# Substitutions at the Interface with an ImmA/IrrE Family Metallo-endopeptidase

The target is a bacterial ImmA/IrrE family metallo-endopeptidase.

Target sequence: MTDRAIQEARNLLAAADYPLPINVEAIAHRLGISVRMQELEEHVSGVLVIKGASAVIGVNGAHHLHRQRFTIAHEIGHYQLHRTSAQLFVDAAPVFFRDGRSAEGVNAQEIEANAFAAELLMPEAMLRDLFQRQPVDVFDDAALRRLASQFGVSPQALAIRLTKLGLVPV

Starting binder sequence: MLKDKELEEKIMKVYSEVNKAFLKEGKYDEAVELLFEFRKVKKEYKSEKSKFKSEEEVFDALKSILKNLKKKLQ

Here is the predicted structure of the unmutated complex.
């Protein structure tokens, strides 16, 4: 279900040298996407607006940096995976900003965009390499904070990522 | 007893085994729920004012969490 999303994220990462933390704004810029901090409703994380061959990501300027980075990666995912189906995407918002698609269809695209963002920000290959050298206990807050800082994500996002990848100490 | 390194190892082993089972079945949301519920229990037993009076109470809490999640493996 998310294999295409993961592969698209890996393709973007392979197209250039992106040291940690992954510079998602540079990736957006390379794709012709402008990233702008916007004054948005608190519950709205971001929006993607597609204008022909170009696009704009609006990011909620009031949100924490780690949430902003995930939002940017998520909207890049919509651009890479879903741009033929819609010209406007609103993240974490009530359904009234959707293009009229069913709630089921929106949920599937959001799942793909989240999988894309997770792979883009926290590449599985990099995590497995680091974990092999020094396994991280998902219950050790200090260890999580240190590793999460390398990826430029919240400790909670990293814990979720490690859990879904099955990277837990034995 | 509740801050025993051995207790923490037992909790991690249970977590790892159940997490693996959920992932094998493609139950990723359940694996994430497991993570957060176990983190709550671990934080409580390590706190200075822990409500857990014994190792048995800790495992009773974990068993309750697992009971709620187990039906999602089928």
């Amino acid at each position: 279900m998310t294999d295409r999303a993961i592969q698209e994220a890996r393709n973007l990462l392979a197209a250039a040298d992106y040291p940690l933390p992954i510079n998602v704004e540079a990736i957006a810029h390379r794709l012709g996407i402008s990233v702008r901090m916007q004054e948005l409703e608190e519950h709205v994380s971001g929006v993607l607006v597609i204008k022909g061959a170009s696009a704009v990501i609006g990011v909620n300027g009031a949100h924490h940096l780690h949430r902003q980075r995930f939002t940017i990666a998520h909207e890049i995912g919509h651009y890479q995976l879903h741009r033929t189906s819609a010209q406007l995407f609103v993240d974490a918002a009530p359904v009234f900003f959707r293009d009229g698609r069913s709630a089921e269809g929106v949920n599937a695209q959001e799942i793909e965009a989240n999988a894309f963002a997770a792979e883009l920000l926290m590449p599985e290959a990099m995590l497995r390499d680091l974990f092999q050298r020094q396994p991280v206990d998902v219950f050790d807050d200090a260890a999580l904070r240190r590793l999460a800082s390398q990826f430029g994500v919240s400790p909670q996002a990293l814990a979720i990522r490690l859990t879904k990848l099955g990277l837990v100490p034995v | 007893m509740l801050k025993d390194k051995e207790l923490e190892e037992k909790i991690m082993k249970v977590y790892s085994e159940v997490n693996k089972a959920f992932l094998k079945e493609g139950k990723y949301d359940e694996a994430v729920e497991l993570l957060f519920e176990f983190r709550k229990v671990k934080k409580e037993y390590k706190s200075e004012k822990s409500k857990f009076k014994s190792e048995e109470e800790v495992f009773d809490a974990l068993k309750s969490i697992l009971k709620n999640l187990k039906k999602k493996l089928q």

Every structure and every outcome below is computed; none has been measured in an experiment.

## Round 1: M12→K

Problem: In helix 1 of the starting binder, M12 becomes lysine. Which way does computed binding go?

Solution: It goes up, and K12 is carried forward. M12 packs against the target's F139. K12 instead forms a salt bridge with the target's D137 and rests against P169, which the binder's Y15 now touches too. The likely reason is charge: lysine is positive and D137 negative. One blemish is that the binder's E8 now sits near D137, like charge facing like.

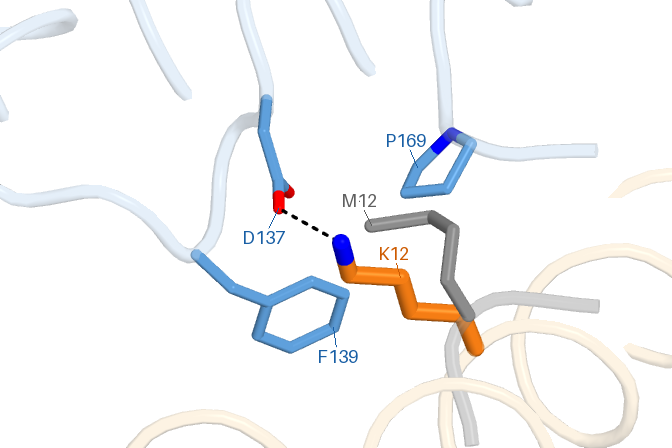
Close-up of M12→K, with the old side chain in gray, the new one in orange and the target's D137, F139 and P169 in blue. In every panel, a dashed line is a polar contact in that particular model; the text goes by what most predictions agree on, which may be fewer bonds.

## Round 2: D29→S and F38→M

Problem: Two helix 2 substitutions enter the parent sequence together, D29→S and F38→M. Is the pair superior or inferior by the score?

Solution: It is inferior by a wide margin, so the parent sequence stays. F38 packs against the target's F139, while D29 has no lasting contact with the target. With both changed, the model no longer settles on a trustworthy placement, so no new contacts can be read. Losing an aromatic side chain beside F139 may matter, but the pair is not separated here.

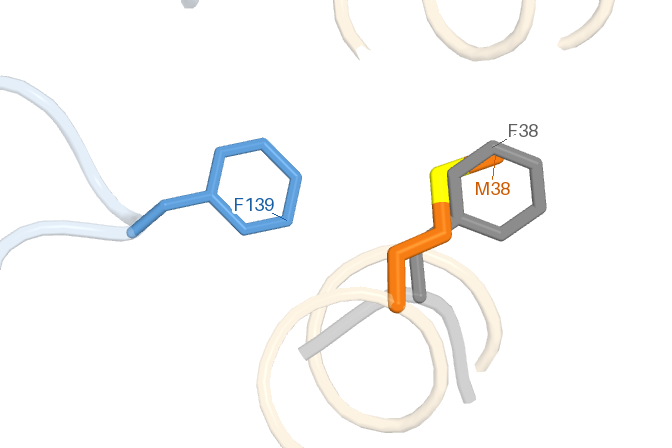
Close-up of F38→M, laid onto the earlier design's pose, with the target's F139.

## Round 3: K12→F, Y15→H and R39→K

Problem: Three contact residues change at once: K12→F and Y15→H in helix 1, and R39→K in helix 2. How does the triple compare with the parent sequence?

Solution: It underperforms badly in silico and is dropped. The parent's K12 pairs with the target's D137. Y15 packs on V138, F139, V168 and P169 and hydrogen-bonds to T163. R39 forms a salt bridge with D141, packs on F139 and hydrogen-bonds to the backbone of V138. The variant has no reliable pose. K12→F removes a positive charge near D137, a plausible cost, though the blame cannot be divided among the three.

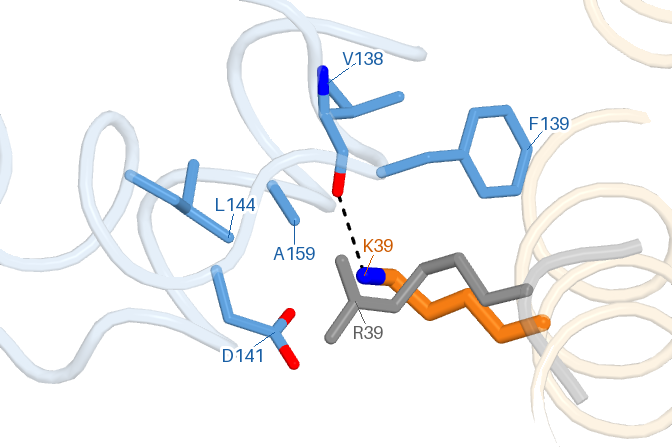
Close-up of R39→K, with the target's V138, F139, D141, L144 and A159.

## Round 4: S16→G, N19→Y and F22→L

Problem: Helix 1 takes three substitutions, S16→G, N19→Y and F22→L. Is affinity expected to be enhanced or reduced?

Solution: The triple is expected to reduce affinity, and the parent sequence is kept. Y19 gains a good deal: where N19 only grazes the target, tyrosine packs on V138, F139, T163 and V168 and hydrogen-bonds to T163. But the binder shifts. S16's hydrogen bond to the backbone of P169 disappears, as glycine has no side chain to make it, and K12 loses both its salt bridge with D137 and its packing on P169. F22 touches nothing steadily before or after. The losses seem to outweigh the gains.

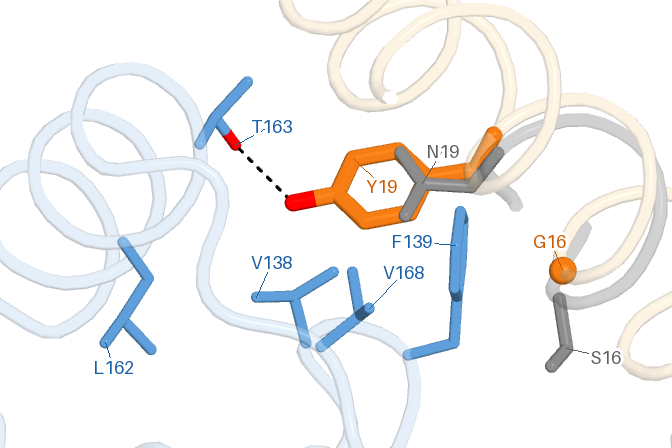
Close-up of N19→Y and S16→G, with the old binder laid onto the new pose and the target's V138, F139, L162, T163 and V168.

## Round 5: R39→Q

Problem: R39, in helix 2, becomes glutamine, with nothing else altered. Does the variant outperform the parent sequence?

Solution: No, it is predicted to bind far worse, and R39 stays. Arginine here pairs with the target's D141, packs on F139 and hydrogen-bonds to the backbone of V138. With glutamine, the modelled complex loses its dependable pose. Glutamine is polar but uncharged, so it cannot replace the salt bridge, which probably explains much of the fall. As a single substitution, this result belongs to position 39 alone.

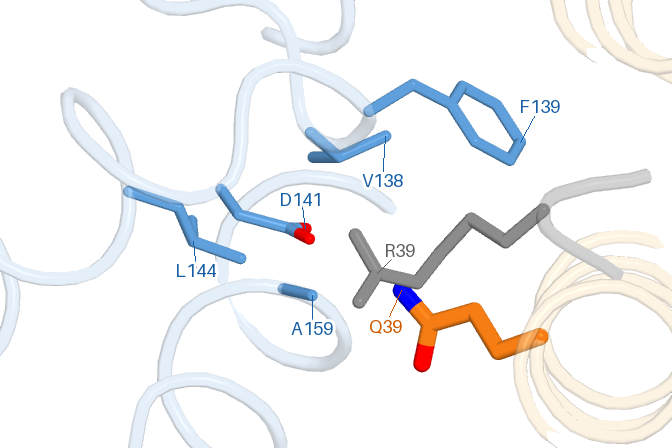
Close-up of R39→Q, with the target's V138, F139, D141, L144 and A159.

## Round 6: N19→Y

Problem: N19→Y, in helix 1, is now tried on its own in the parent sequence. Does the score rise or fall?

Solution: Computed binding goes down, and N19 is retained. Y19 again packs on the target's V138, F139, T163 and V168 and hydrogen-bonds to T163. Yet the pose moves: Y15 gives up its own hydrogen bond to T163, and K12 no longer packs on P169. Two tyrosines probably compete for the same small patch, so a contact gained by one is partly taken from the other.

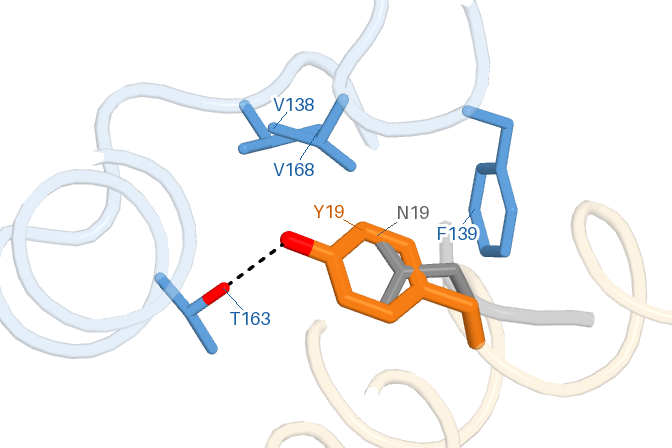
Close-up of N19→Y, with the old binder laid onto the new pose and the target's V138, F139, T163 and V168.

## Round 7: K12→R and A31→K

Problem: K12→R in helix 1 swaps one positive side chain for another, and A31→K in helix 2 adds a new charge. What does the pair do?

Solution: It is far inferior by the score, and neither substitution is kept. The parent's K12 holds a salt bridge with the target's D137 and packs on P169, while A31 makes only slight contact with T163. The variant yields no pose worth reading. Arginine keeps the positive charge, so charge alone does not account for the drop, and the contacts do not show which substitution is responsible.

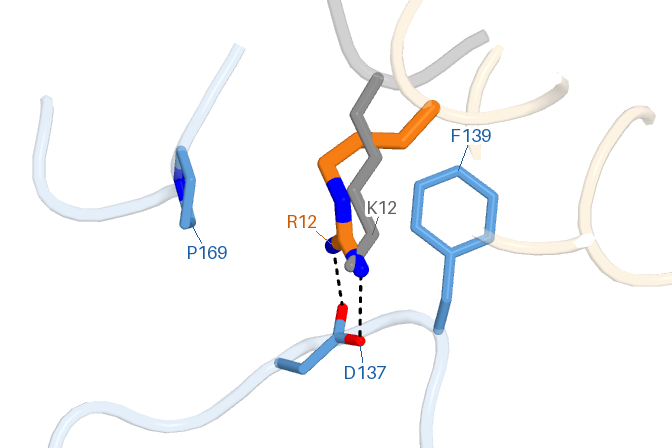
Close-up of K12→R, with the target's D137, F139 and P169.

## Round 8: Y15→R and L23→M

Problem: Both substitutions fall in helix 1: Y15→R near its middle and L23→M further along. Is predicted binding better or worse?

Solution: Much worse, so the parent sequence stands. Y15 packs on the target's V138, F139, V168 and P169 and hydrogen-bonds to T163; L23 packs on K164. No confident arrangement survives the double change. A charged arginine in place of an aromatic ring suits this largely greasy patch poorly, which is a likely cause, though L23→M is not tested separately.

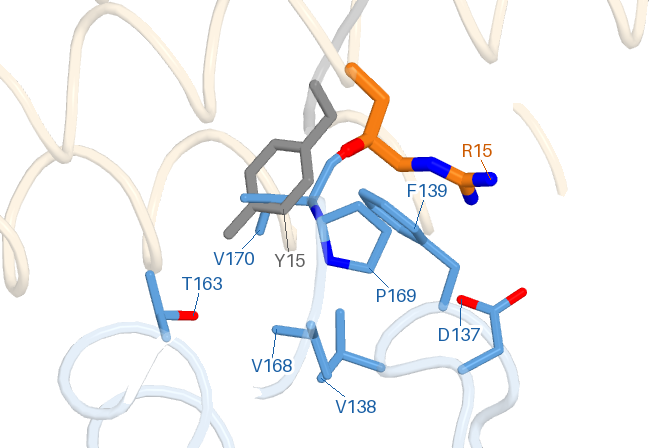
Close-up of Y15→R, with the target's D137, V138, F139, T163, V168, P169 and V170.

## Round 9: Y15→H and K42→F

Problem: Y15→H in helix 1 makes an aromatic side chain smaller, while K42→F in helix 2 trades a charge for a ring. How does the pair fare?

Solution: It outperforms the parent sequence in silico, and both H15 and F42 are carried forward. The contact count would not suggest this. H15 keeps its packing on the target's F139 and V168 but loses V138, P169 and the hydrogen bond to T163. F42 still packs on F139, without K42's hydrogen bond to that residue's backbone. An aromatic F42 may suit F139 better than lysine does, but the contacts do not really explain the gain, and the two substitutions share it.

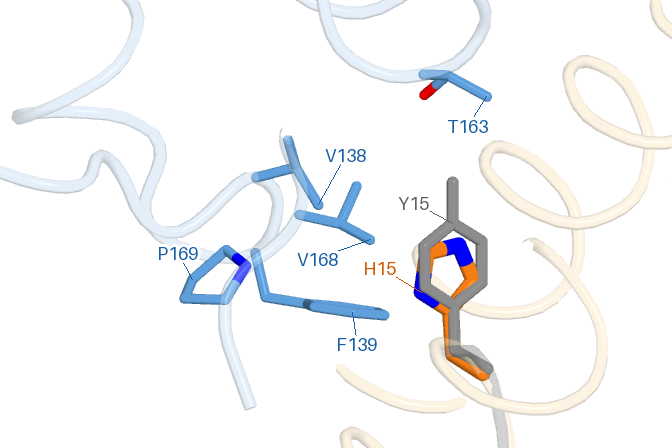
Close-up of Y15→H, with the target's V138, F139, T163, V168 and P169.

## Round 10: N19→Y, V32→A and L35→F

Problem: N19→Y in helix 1 joins two changes of size in helix 2, V32→A and L35→F. Is the triple expected to enhance affinity?

Solution: Quite the reverse: it is expected to reduce affinity severely, and the parent sequence is unchanged. V32 packs on the target's I160 and K164, and L35 on V138, A159 and T163, while N19 makes only light contact. The variant's pose cannot be trusted. Shrinking one greasy side chain and enlarging another could upset the fit of helix 2, but no single substitution can be blamed.

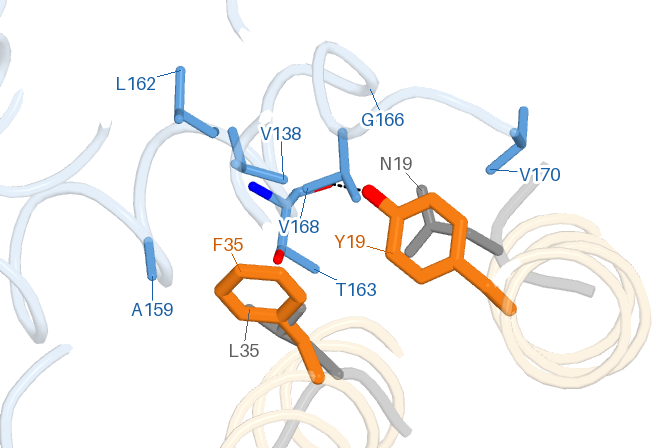
Close-up of L35→F and N19→Y, with the target's V138, A159, L162, T163, G166, V168 and V170.

## Round 11: N19→Y, L23→M and Y28→K

Problem: N19→Y and L23→M in helix 1 combine with Y28→K at the start of helix 2. Does this triple beat the parent sequence?

Solution: It does; it is predicted to bind better, and all three substitutions are carried forward. Y19 hydrogen-bonds to the backbone of the target's T163 and packs on T163 and V168. M23 keeps L23's packing on K164, whereas K28 merely brushes that residue where Y28 packed on it. Elsewhere D29 gains a salt bridge with K164, and K20 packs on V170. With H15 no longer hydrogen-bonded to T163, Y19 perhaps has less competition there, but the credit belongs to the set.

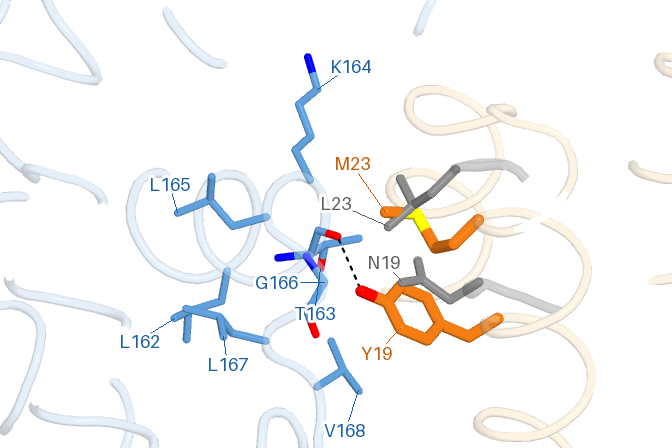
Close-up of N19→Y and L23→M, with the target's L162, T163, K164, L165, G166, L167 and V168.

## Round 12: Y19→S, D29→E and R39→W

Problem: Y19→S in helix 1 is combined with D29→E and R39→W in helix 2. Which way does the score move?

Solution: Sharply down, and none of the three is kept. In the parent sequence, Y19 holds T163 and V168, D29 pairs with K164, and R39 engages V138, F139 and D141, all on the target. The variant has no well-defined pose. Tryptophan is aromatic but uncharged, so losing the salt bridge to D141 is a probable contributor, alongside two untested partners.

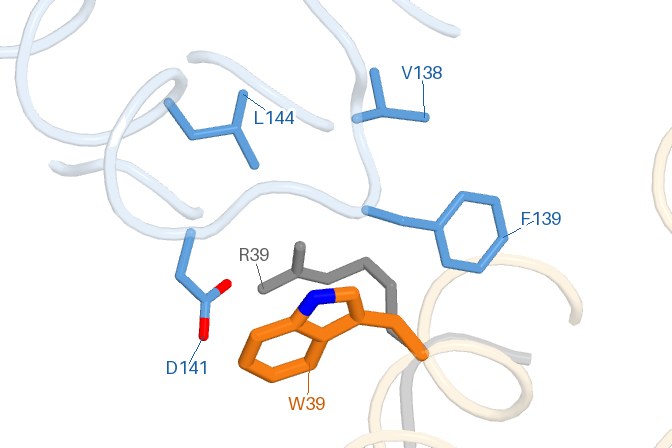
Close-up of R39→W, laid onto the earlier design's pose, with the target's V138, F139, D141 and L144.

## Round 13: E25→N and S47→K

Problem: E25→N lies toward the end of helix 1 and S47→K in a loop. Do they shift computed binding?

Solution: Hardly at all; the pair scores level with the parent sequence, which is kept. Neither residue has a steady contact with the target before or after. Both substitutions alter charge, but apparently too far from the target to matter.

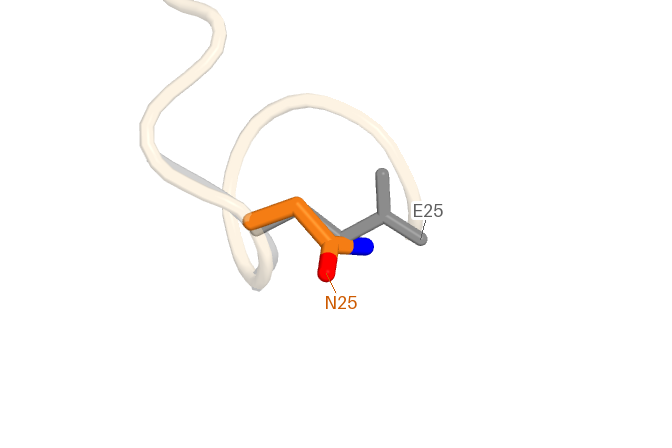
Close-up of E25→N, where no target residue is close enough to be drawn.

## Round 14: S16→G, F59→M and K72→R

Problem: S16→G in helix 1 accompanies two helix 3 substitutions, F59→M and K72→R. Is the result superior, inferior or neither?

Solution: Neither; it is a near tie by the score, and the parent sequence remains. S16 only skims the target's P169 and V170, and G16 only V170. Positions 59 and 72 do not reach the target in either version. Y19 gains packing on V170, with no visible benefit. Little contact was at stake, which probably explains the small effect.

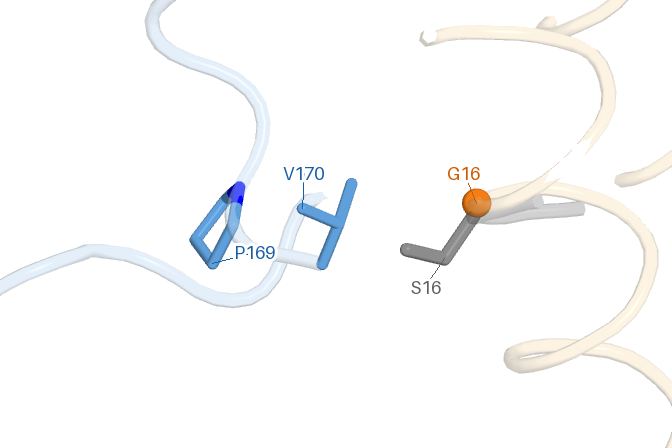
Close-up of S16→G, with the target's P169 and V170.

## Round 15: E33→R and F38→H

Problem: Helix 2 receives E33→R, which reverses a charge, and F38→H, which exchanges one aromatic for another. What happens to predicted affinity?

Solution: It falls, so F38 and E33 stay. H38 still packs on the target's F139, as F38 does, but L35 loses its own packing there. E33 has no steady contact with the target, and neither does R33. Histidine is smaller and more polar than phenylalanine, so it may be a weaker partner for F139, though the pair leaves that unproven.

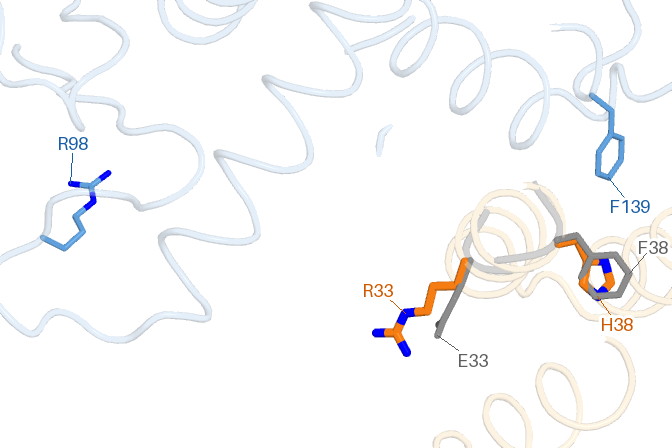
Close-up of E33→R and F38→H, with the target's R98 and F139.

## Round 16: L35→R

Problem: L35, in helix 2, becomes arginine as a lone substitution. Can a long charged side chain do leucine's work?

Solution: Not according to the model: the variant underperforms heavily, and L35 is kept. L35 packs on the target's V138 and F139. R35 packs on V138 and A159 and hydrogen-bonds to the backbone of V138, but R39 loses its hydrogen bond to that same backbone, and F36 comes away from Q156 and I160. Charge in a greasy spot probably disturbs its neighbors more than the new contacts repay.

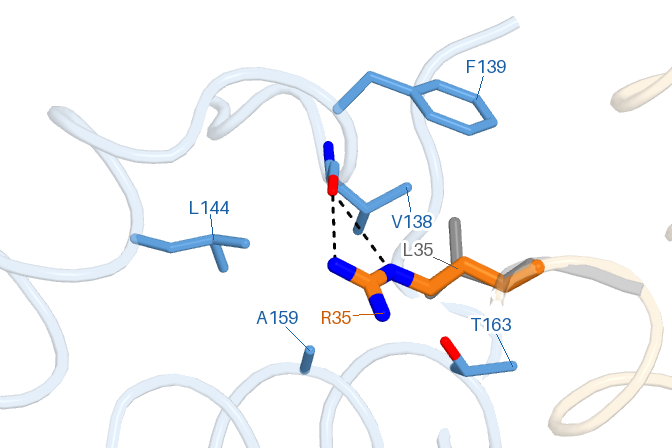
Close-up of L35→R, with the target's V138, F139, L144, A159 and T163.

## The best design

The best design overall is the one from round 11, carrying M12→K, Y15→H, N19→Y, L23→M, Y28→K and K42→F. Its predicted binding is far better than that of the starting sequence.

Final binder sequence: MLKDKELEEKIKKVHSEVYKAFMKEGKKDEAVELLFEFRKVFKEYKSEKSKFKSEEEVFDALKSILKNLKKKLQ

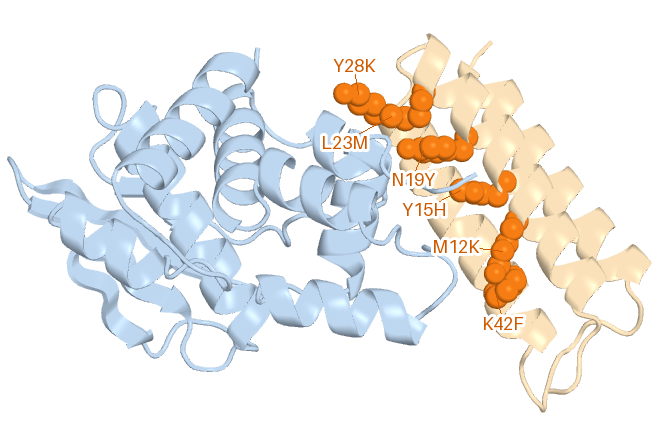
The whole final complex, with the target in pale blue, the binder in pale orange and the side chains that differ from the start as orange spheres.

## What this target wants from a binder

The predictions favor a binder whose first two helices combine greasy packing with well-placed charge. The target's F139 is the hub: H15, F38, R39 and F42 all pack on it, as do K12 and L35. Phenylalanine looks best at 38, since methionine and histidine both come out worse, though each arrived with a partner.

Position 39 needs arginine. Glutamine alone is heavily penalized, and lysine and tryptophan fail in combinations; arginine reaches D141, F139 and the backbone of V138 together. Position 12 favors lysine, facing D137, over the original methionine. Arginine and phenylalanine there appear only in failing combinations, so their own effects are unknown.

Position 35 should stay greasy, as arginine alone is costly; phenylalanine there is untested by itself. V32, which packs on I160, T163 and K164, is best left alone, though its only replacement came in a group.

Position 19 depends on its surroundings. Tyrosine lowers the score beside Y15 but belongs to a winning set beside H15, so substitutions near T163 and V168 are best judged together. D29 is worth keeping for its salt bridge with K164, with the same doubt about grouped evidence.

What to avoid, then, is removing the charge at 39 or placing one at 35. Changes at positions 25, 47, 59 and 72, away from the target, are predicted to make little difference.